The target is the large ribosomal subunit protein uL24 from an Omnitrophica bacterium.

Target sequence: MLRIRKNDQVMVMAGKNKGKTGKIVRVLPKAGKAVVENINVMKKAVKKSDTYPQGGYVELEKPLSLSNLMLVDKKLNQPTRFTVKVLEDGGKIRIAKKSGETL

Starting binder sequence: GKLTKEEVKILEKIVEKFLPGIDIDFIMDVLLEIVEEFVDGDDDDEDAMTVEDLAENMMYYMKKFPGHSKDSKEIRKELKEFFKELKARQ

Predicted complex (target, then binder):
């Protein structure tokens, strides 16, 4: 089970995207990276053509390092560390350190 | 694992079918990083990207282009066949 998963709200803690928050679209565990919606965006001008007559810009999120991400505590709206609690049925939940909220 | 030059060309041809008349060099850099994650995945790992996951991730990026092909089902099938062959060579 991954510590950070698809759909988690995260904040970027370092680099040019520091302080930005967004939702995880995909985790790339072997690369140690994740794609975060609207973060680490590359913009490219697309020429007008018969197949793309409007032209304009396309925006793509590049993967960024998991080591630079922290989960966001929804109650406090702050990045948080968490602990993992193992339930009696063997299930696992993540508990925010400061608020005690389930993440 | 990196794809060979031959494998990259095959993927480019499939992407060009979905994005006809569009300069794909920009998107290929992002797509290749994701495909390499899939190639490096371990079949024993429950968190490893499946062929279906990879196809979904590819379509996520390619559908950002409004001029994309309407034949997405056939192209998705072609992608999945290519991805299965990539994994089998490992």
């Amino acid at each position: 089970m991954l510590r950070i998963r698809k759909n988690d709200q995260v904040m970027v803690m370092a680099g040019k995207n520091k302080g930005k928050t967004g939702k995880i679209v995909r985790v790339l565990p072997k690369a140690g990276k994740a794609v975060v919606e609207n973060i680490n965006v590359m913009k490219k001008a697309v020429k007008k053509s018969d197949t793309y007559p409007q032209g304009g810009y396309v925006e793509l999120e590049k993967p960024l390092s998991l080591s630079n991400l922290m989960l966001v505590d929804k109650k406090l709206n702050q990045p948080t560390r968490f602990t993992v609690k193992v339930l009696e049925d063997g299930g696992k939940i993540r508990i925010a350190k400061k608020s005690g909220e389930t993440l | 694992g990196k794809l060979t030059k031959e494998e990259v060309k095959i993927l480019e041809k499939i992407v060009e079918k979905f994005l006809p008349g569009i300069d794909i060099d920009f998107i290929m850099d992002v797509l290749l990083e994701i495909v390499e994650e899939f190639v490096d995945g371990d079949d024993d790992d429950e968190d490893a990207m499946t062929v279906e996951d990879l196809a979904e991730n590819m379509m996520y990026y390619m559908k950002k282009f409004p001029g994309h092909s309407k034949d997405s089902k056939e192209i998705r099938k072609e992608l999945k066949e290519f991805f299965k062959e990539l994994k089998a060579r490992q």

Every structure and binding outcome here is a computed prediction, and none has been measured.

## Variant 1: p.Pro20Ala

Binder Pro20 sits in a loop, where its backbone hydrogen-bonds to target Thr51. When introduced into this binder, p.Pro20Ala has essentially no effect on predicted binding. Ala20 only grazes target Thr51 and Tyr52, while a few contacts appear elsewhere, so the proline ring seems dispensable. The starting design remains the template, the best design so far, on which each new variant is built.

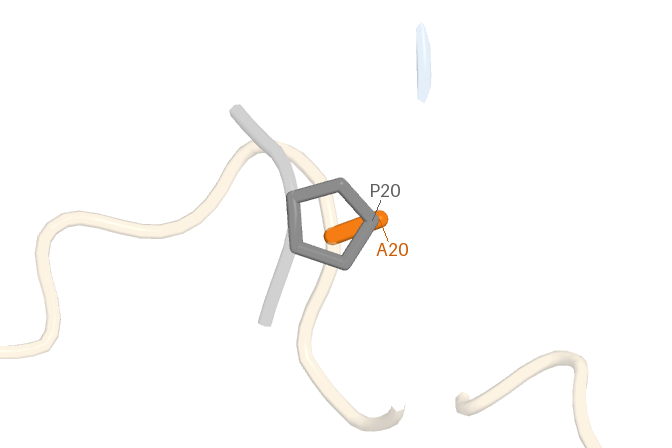
Close-up of p.Pro20Ala, with the old side chain gray and the new one orange; target residues, blue in other close-ups, are too distant to appear. The close-ups each come from a single predicted structure, whose polar contacts are dashed; the text follows the consensus of the predictions, so the two can differ.

## Variant 2: p.Glu37Tyr

Glu37, in the binder's second helix, rests against target Leu28, Pro29 and Lys30 and hydrogen-bonds to the backbone of Lys30 and Ala31. Compared with the template, p.Glu37Tyr is predicted to bind far worse. No reliable pose emerges. A bulky phenol probably cannot replace a carboxylate that accepts hydrogen bonds from backbone amides.

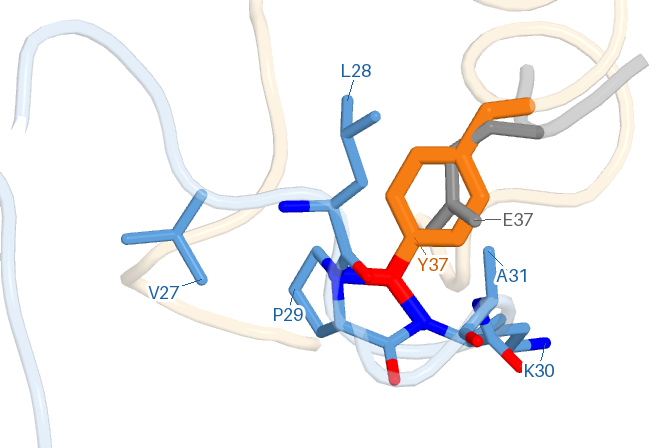
The p.Glu37Tyr substitution beside target residues Val27 through Ala31.

## Variant 3: p.Tyr61Phe

Binder Tyr61, in the third helix, touches target Leu60 and hydrogen-bonds to the backbone of target Glu61. In a word, the prediction for p.Tyr61Phe is better. Phe61 gives up the hydrogen bond but keeps Leu60 and adds target Val35, suggesting that this greasy patch prefers a ring without a hydroxyl. This variant becomes the template.

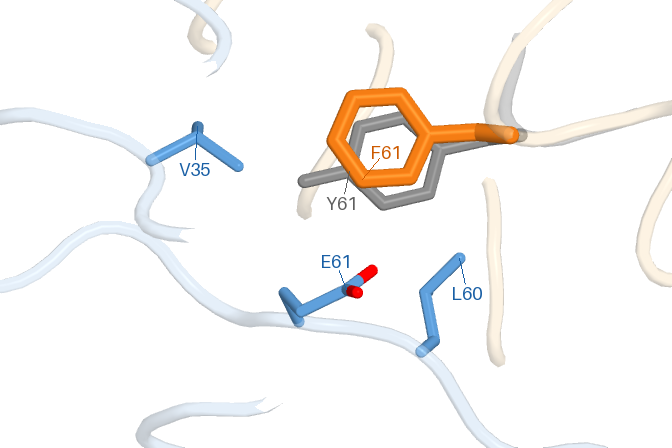
The p.Tyr61Phe substitution with target Val35, Leu60 and Glu61.

## Variant 4: p.Phe26Trp

In the binder's second helix, Phe26 lies across target Met42, Lys43, Lys44 and Leu60. Introducing p.Phe26Trp impairs predicted binding. Trp26 keeps Lys44 and Leu60 but trades Met42 and Lys43 for Val58, and binder Glu33 loses touch with target Pro63. The larger ring may nudge the helix out of place.

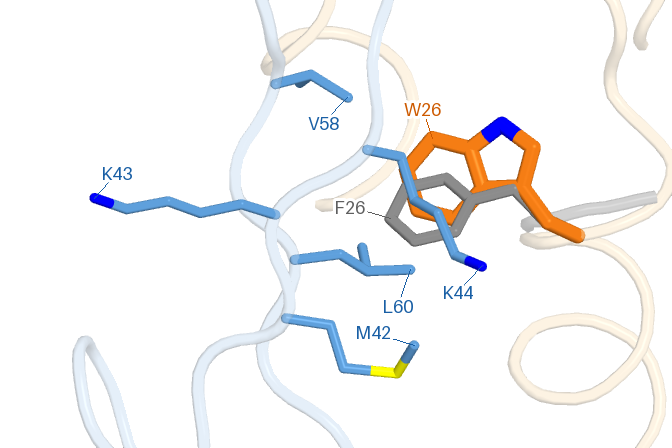
The p.Phe26Trp substitution among target Met42, Lys43, Lys44, Val58 and Leu60.

## Variant 5: p.Glu37Asn

The p.Glu37Asn substitution puts a shorter, neutral amide where binder Glu37 grips the backbone of target Lys30 and Ala31. Against the template, its computed binding is judged far worse. The binder cannot be placed with confidence, which hints that polarity alone is insufficient here and that charge, reach or both matter.

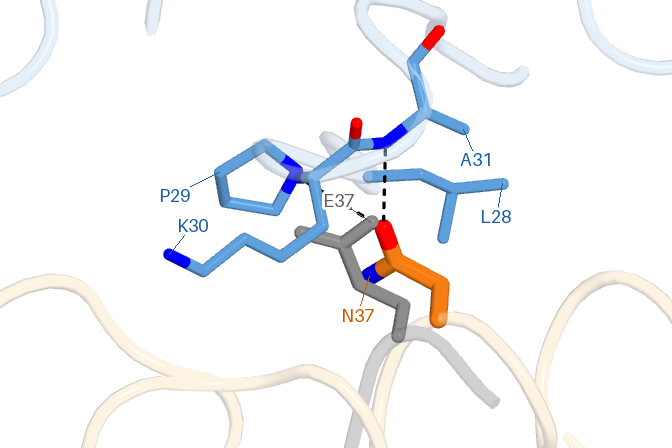
The p.Glu37Asn substitution next to target Leu28, Pro29, Lys30 and Ala31.

## Variant 6: p.Phe26Val

With p.Phe26Val, a small branched side chain replaces the binder ring that covers target Met42, Lys43, Lys44 and Leu60. If I had to sum up the predicted effect in a word, it'd be neutral. Val26 retains only Lys44, so the ring's wider footprint apparently contributes less than its size suggests. The template keeps Phe26.

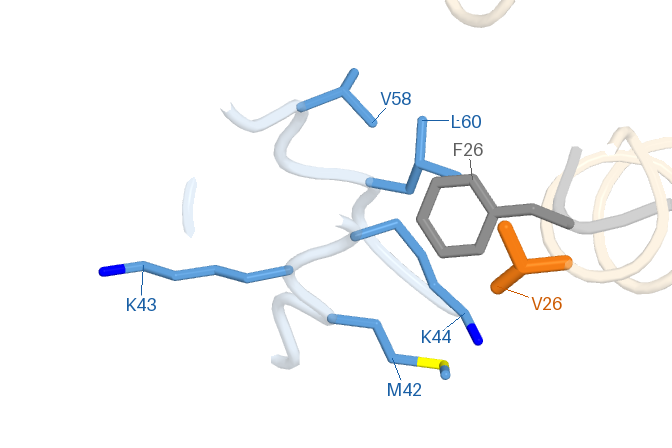
The p.Phe26Val substitution with target Met42, Lys43, Lys44, Val58 and Leu60.

## Variant 7: p.Glu37Phe/p.Pro66Trp

Binder Glu37 holds the target loop at Lys30 and Ala31, while Pro66, in a binder loop, just brushes target Tyr52 and Val58. Introduced together, p.Glu37Phe/p.Pro66Trp severely impairs predicted binding. There is no trustworthy pose to inspect. Losing the carboxylate could be explanation enough, given the earlier results at position 37, but the effect of Trp66 cannot be separated out.

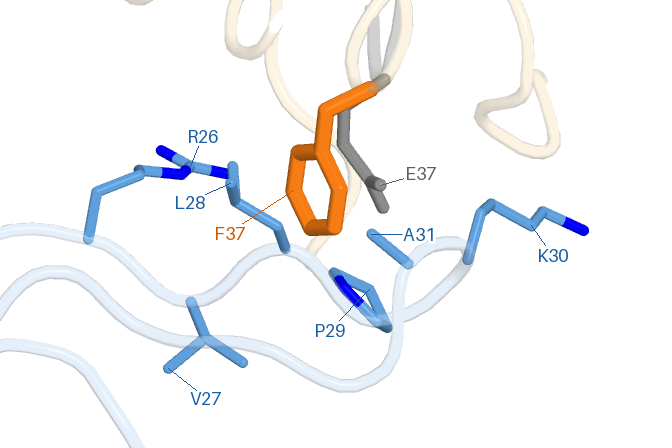
The p.Glu37Phe substitution, overlaid on the earlier design's pose, with target Arg26 through Ala31.

## Variant 8: p.Glu33Ala

Glu33, in the binder's second helix, forms a salt bridge with target Lys33 and leans on target Pro63. Set against the template, p.Glu33Ala is predicted to bind worse. Ala33 makes no lasting contact, and a backbone hydrogen bond from binder Pro20 to target Tyr52 also disappears. A methyl group presumably lacks both the reach and the charge to engage this patch.

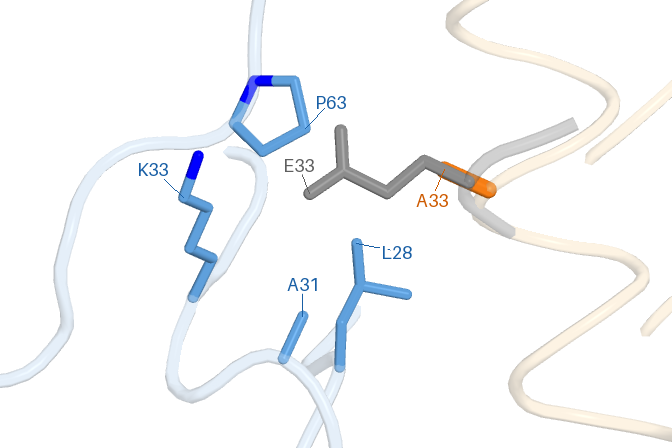
The p.Glu33Ala substitution near target Leu28, Ala31, Lys33 and Pro63.

## Variant 9: p.Phe61Val

Binder Phe61 sits against target Val35 and Leu60, and p.Phe61Val shrinks it while keeping it hydrophobic. The one-word verdict on predicted binding is better, and this becomes the template.

Val61 touches only Leu60, and binder Ile34 now meets target Arg26. Several other contacts vanish, including the salt bridge between binder Glu33 and target Lys33. The binder may settle differently, but the contacts do not readily explain the gain.

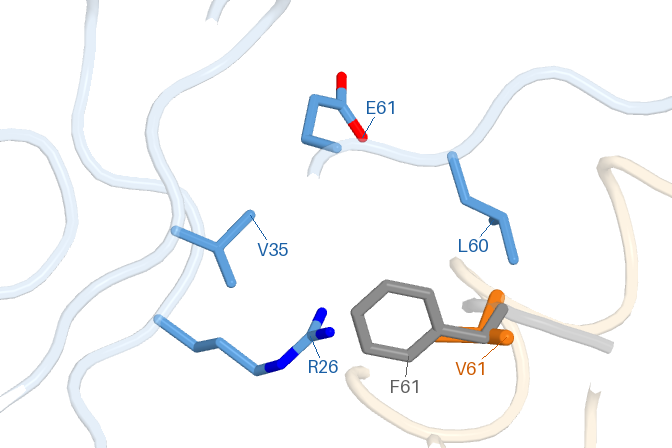
The p.Phe61Val substitution with target Arg26, Val35, Leu60 and Glu61.

## Variant 10: p.Asp53Glu

Asp53, in the binder's third helix, has no consistent partner on the target. Lengthening it through p.Asp53Glu leaves predicted binding about the same. Glu53 finds no partner either, which probably explains the indifference, although binder Asp47 gains a hydrogen bond to the backbone of target Met1. The substitution is not kept.

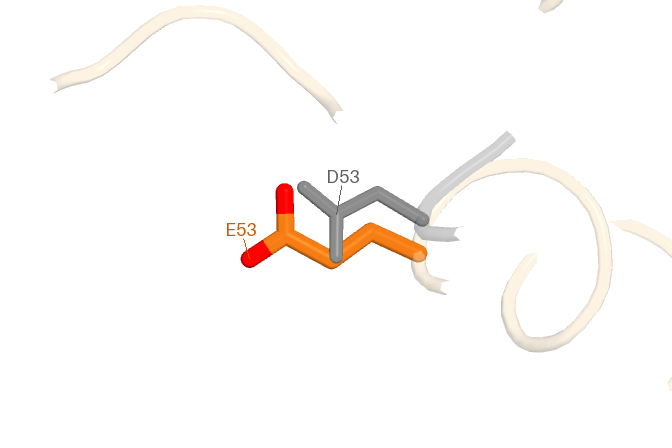
Close-up of p.Asp53Glu, with no target residue near enough to draw.

## Variant 11: p.Glu37Asp/p.Phe65Tyr

The pair p.Glu37Asp/p.Phe65Tyr shortens the binder acid facing target Leu28 through Ala31 and adds a hydroxyl to Phe65, a binder loop residue touching target Val58. Its computed binding is judged better than the template's, and both substitutions carry forward.

Asp37 lets go of target Pro29 but preserves the hydrogen bonds to the Lys30 and Ala31 backbone. Tyr65 touches target Val46 as well as Val58, and binder Ile34 picks up target Leu28. A shorter acid may draw the helix closer, though either substitution could account for the gain.

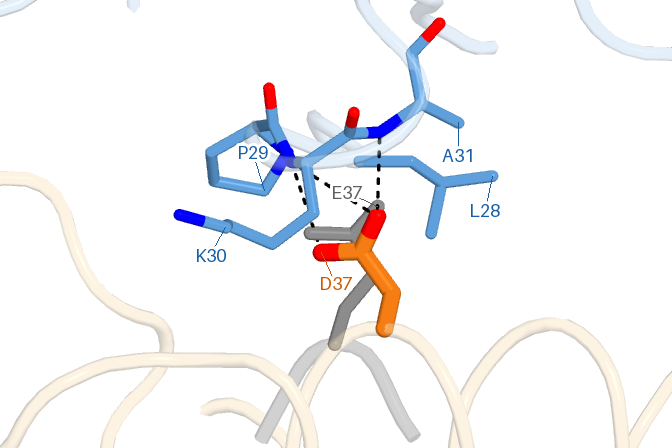
The p.Glu37Asp substitution beside target Leu28, Pro29, Lys30 and Ala31.

## Variant 12: p.Glu33Phe/p.Pro66Arg

In this template, binder Glu33 touches target Leu28, while binder Pro66 rests on target Val46 and Tyr52 and hydrogen-bonds through its backbone to the latter. Put briefly, the prediction for p.Glu33Phe/p.Pro66Arg is far worse. No dependable binding arrangement is found. Removing an acid near target Lys33 or loosening the proline loop could each be responsible.

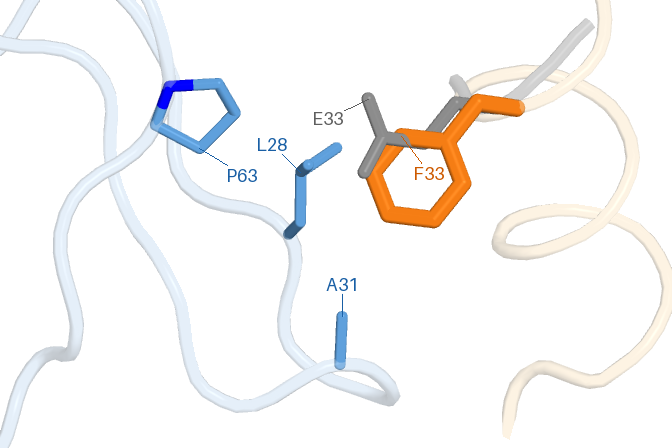
The p.Glu33Phe substitution, overlaid on the earlier design's pose, with target Leu28, Ala31 and Pro63.

## Variant 13: p.Asp37Leu

Binder Asp37 contacts target Leu28 and Lys30 and hydrogen-bonds to the Lys30 and Ala31 backbone. In this binder, p.Asp37Leu sharply impairs predicted binding and leaves the pose uncertain. Leucine roughly shares aspartate's branched shape but has no charge or side-chain hydrogen bonding, which points again to the carboxylate.

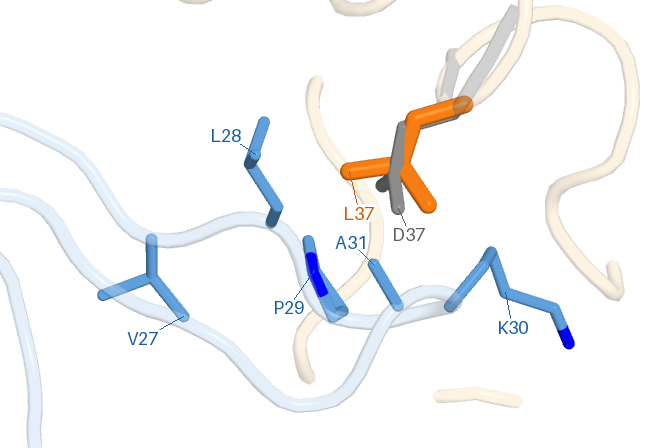
The p.Asp37Leu substitution, overlaid on the earlier design's pose, with target Val27 through Ala31.

## Variant 14: p.Gly41Arg/p.Val61Ala

Gly41, in a binder loop, skims target Lys30, and binder Val61 touches target Leu60. Weighed against the template, p.Gly41Arg/p.Val61Ala has far worse computed binding. The modelled complex is too uncertain to read. Arginine might repel Lys30 or strain a turn that needs glycine, and alanine might be too small to cover Leu60, but neither is tested alone.

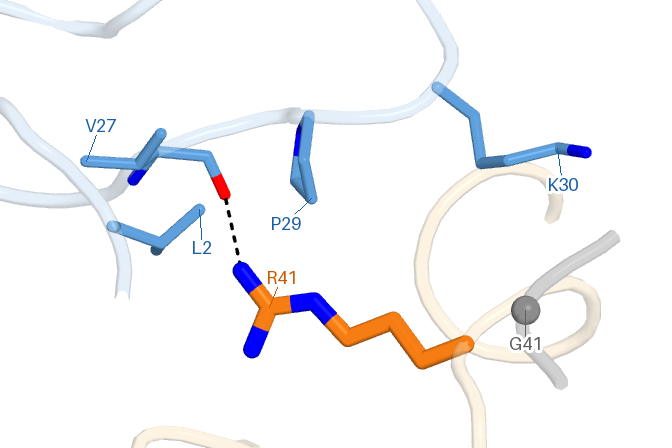
The p.Gly41Arg substitution near target Leu2, Val27, Pro29 and Lys30.

## Variant 15: p.Val61Phe

Binder Val61 reaches only target Leu60, and p.Val61Phe restores the ring removed in variant 9. In a word, predicted binding is better, so Phe61 rejoins the template.

The ring regains target Val35, binder Phe26 and Ile27 pick up target Val58 and Leu60 respectively, and binder Glu33 again pairs with target Lys33. The opposite swap was favored before Asp37 and Tyr65 arrived, so the preferred size may depend on the surrounding sequence, though variability in the predictions could also contribute.

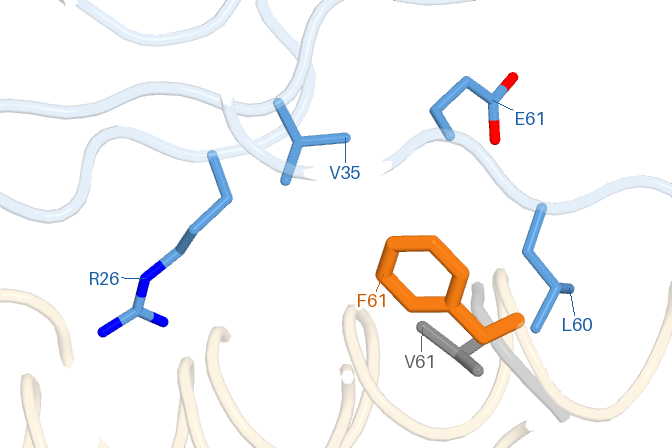
The p.Val61Phe substitution with target Arg26, Val35, Leu60 and Glu61.

## Variant 16: p.Asn57Thr

Asn57, in the binder's third helix, lies against target Arg26 and hydrogen-bonds to it. When introduced, p.Asn57Thr improves predicted binding and is carried forward. Thr57 keeps the same interactions, while binder Asp23 gains a salt bridge with target Lys44 and binder Phe26 recovers target Lys43. The compact, branched side chain may help the binder seat itself, but the local contacts do not show why.

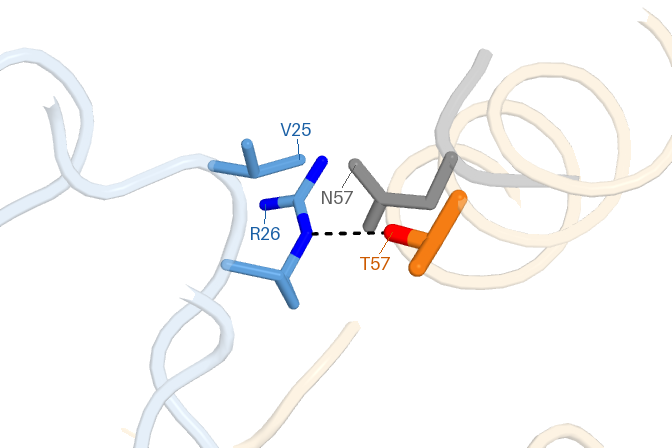
The p.Asn57Thr substitution beside target Val25 and Arg26.

## Variant 17: p.Asp40Glu

Asp40, at the end of the binder's second helix, rests against target Lys30. Next to the template, p.Asp40Glu is judged about equivalent in predicted binding. Glu40 touches the same lysine, whose flexible side chain can probably accommodate either acid. Asp40 stays.

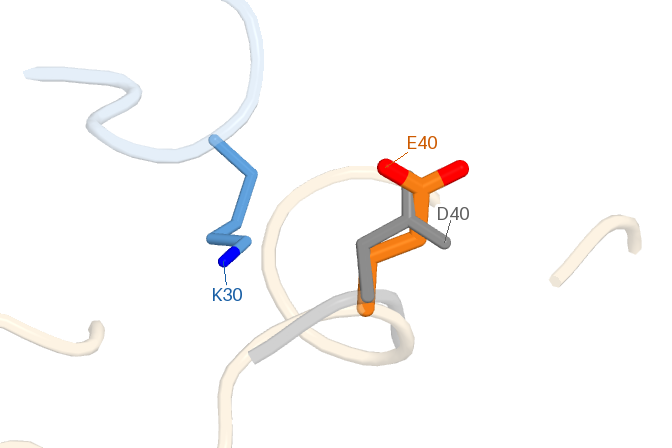
The p.Asp40Glu substitution with target Lys30.

## What the predictions favor

The best design is variant 16, which carries p.Glu37Asp/p.Asn57Thr/p.Tyr61Phe/p.Phe65Tyr. It is predicted to bind far better than the starting design, with a confidently modelled interface.

Final binder sequence: GKLTKEEVKILEKIVEKFLPGIDIDFIMDVLLEIVEDFVDGDDDDEDAMTVEDLAETMMYFMKKYPGHSKDSKEIRKELKEFFKELKARQ

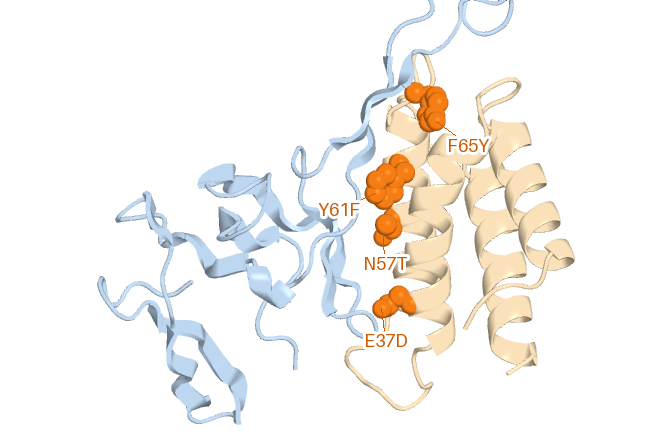
The whole final complex, with the target pale blue, the binder pale orange and side chains that differ from the start as orange spheres.

Above all, the predictions favor an acid at binder position 37, hydrogen-bonded to the backbone of target Lys30 and Ala31. Aspartate and glutamate both serve. Other binder acids meet the target's positive charges, with Glu33 pairing with Lys33, Asp23 with Lys44, and Glu56 with Lys6 and Arg26, although of these only Glu33 is tested. At binder position 57, threonine is preferred to asparagine against target Arg26.

The target's nonpolar surface calls for a hydrophobic side chain at binder position 61, with phenylalanine covering target Val35 and Leu60 in the final context. Binder Phe26 and Tyr65 extend that coverage to target Val58 and Val46, and valine is tolerated at 26. Binder positions 20, 40 and 53 also accept the modest substitutions tried.

On the binder, the predictions argue against tryptophan at 26, alanine at 33 and tyrosine at 61. They argue strongly against the pairs p.Glu33Phe/p.Pro66Arg and p.Gly41Arg/p.Val61Ala, and against every tested variant that gives up the carboxylate at 37.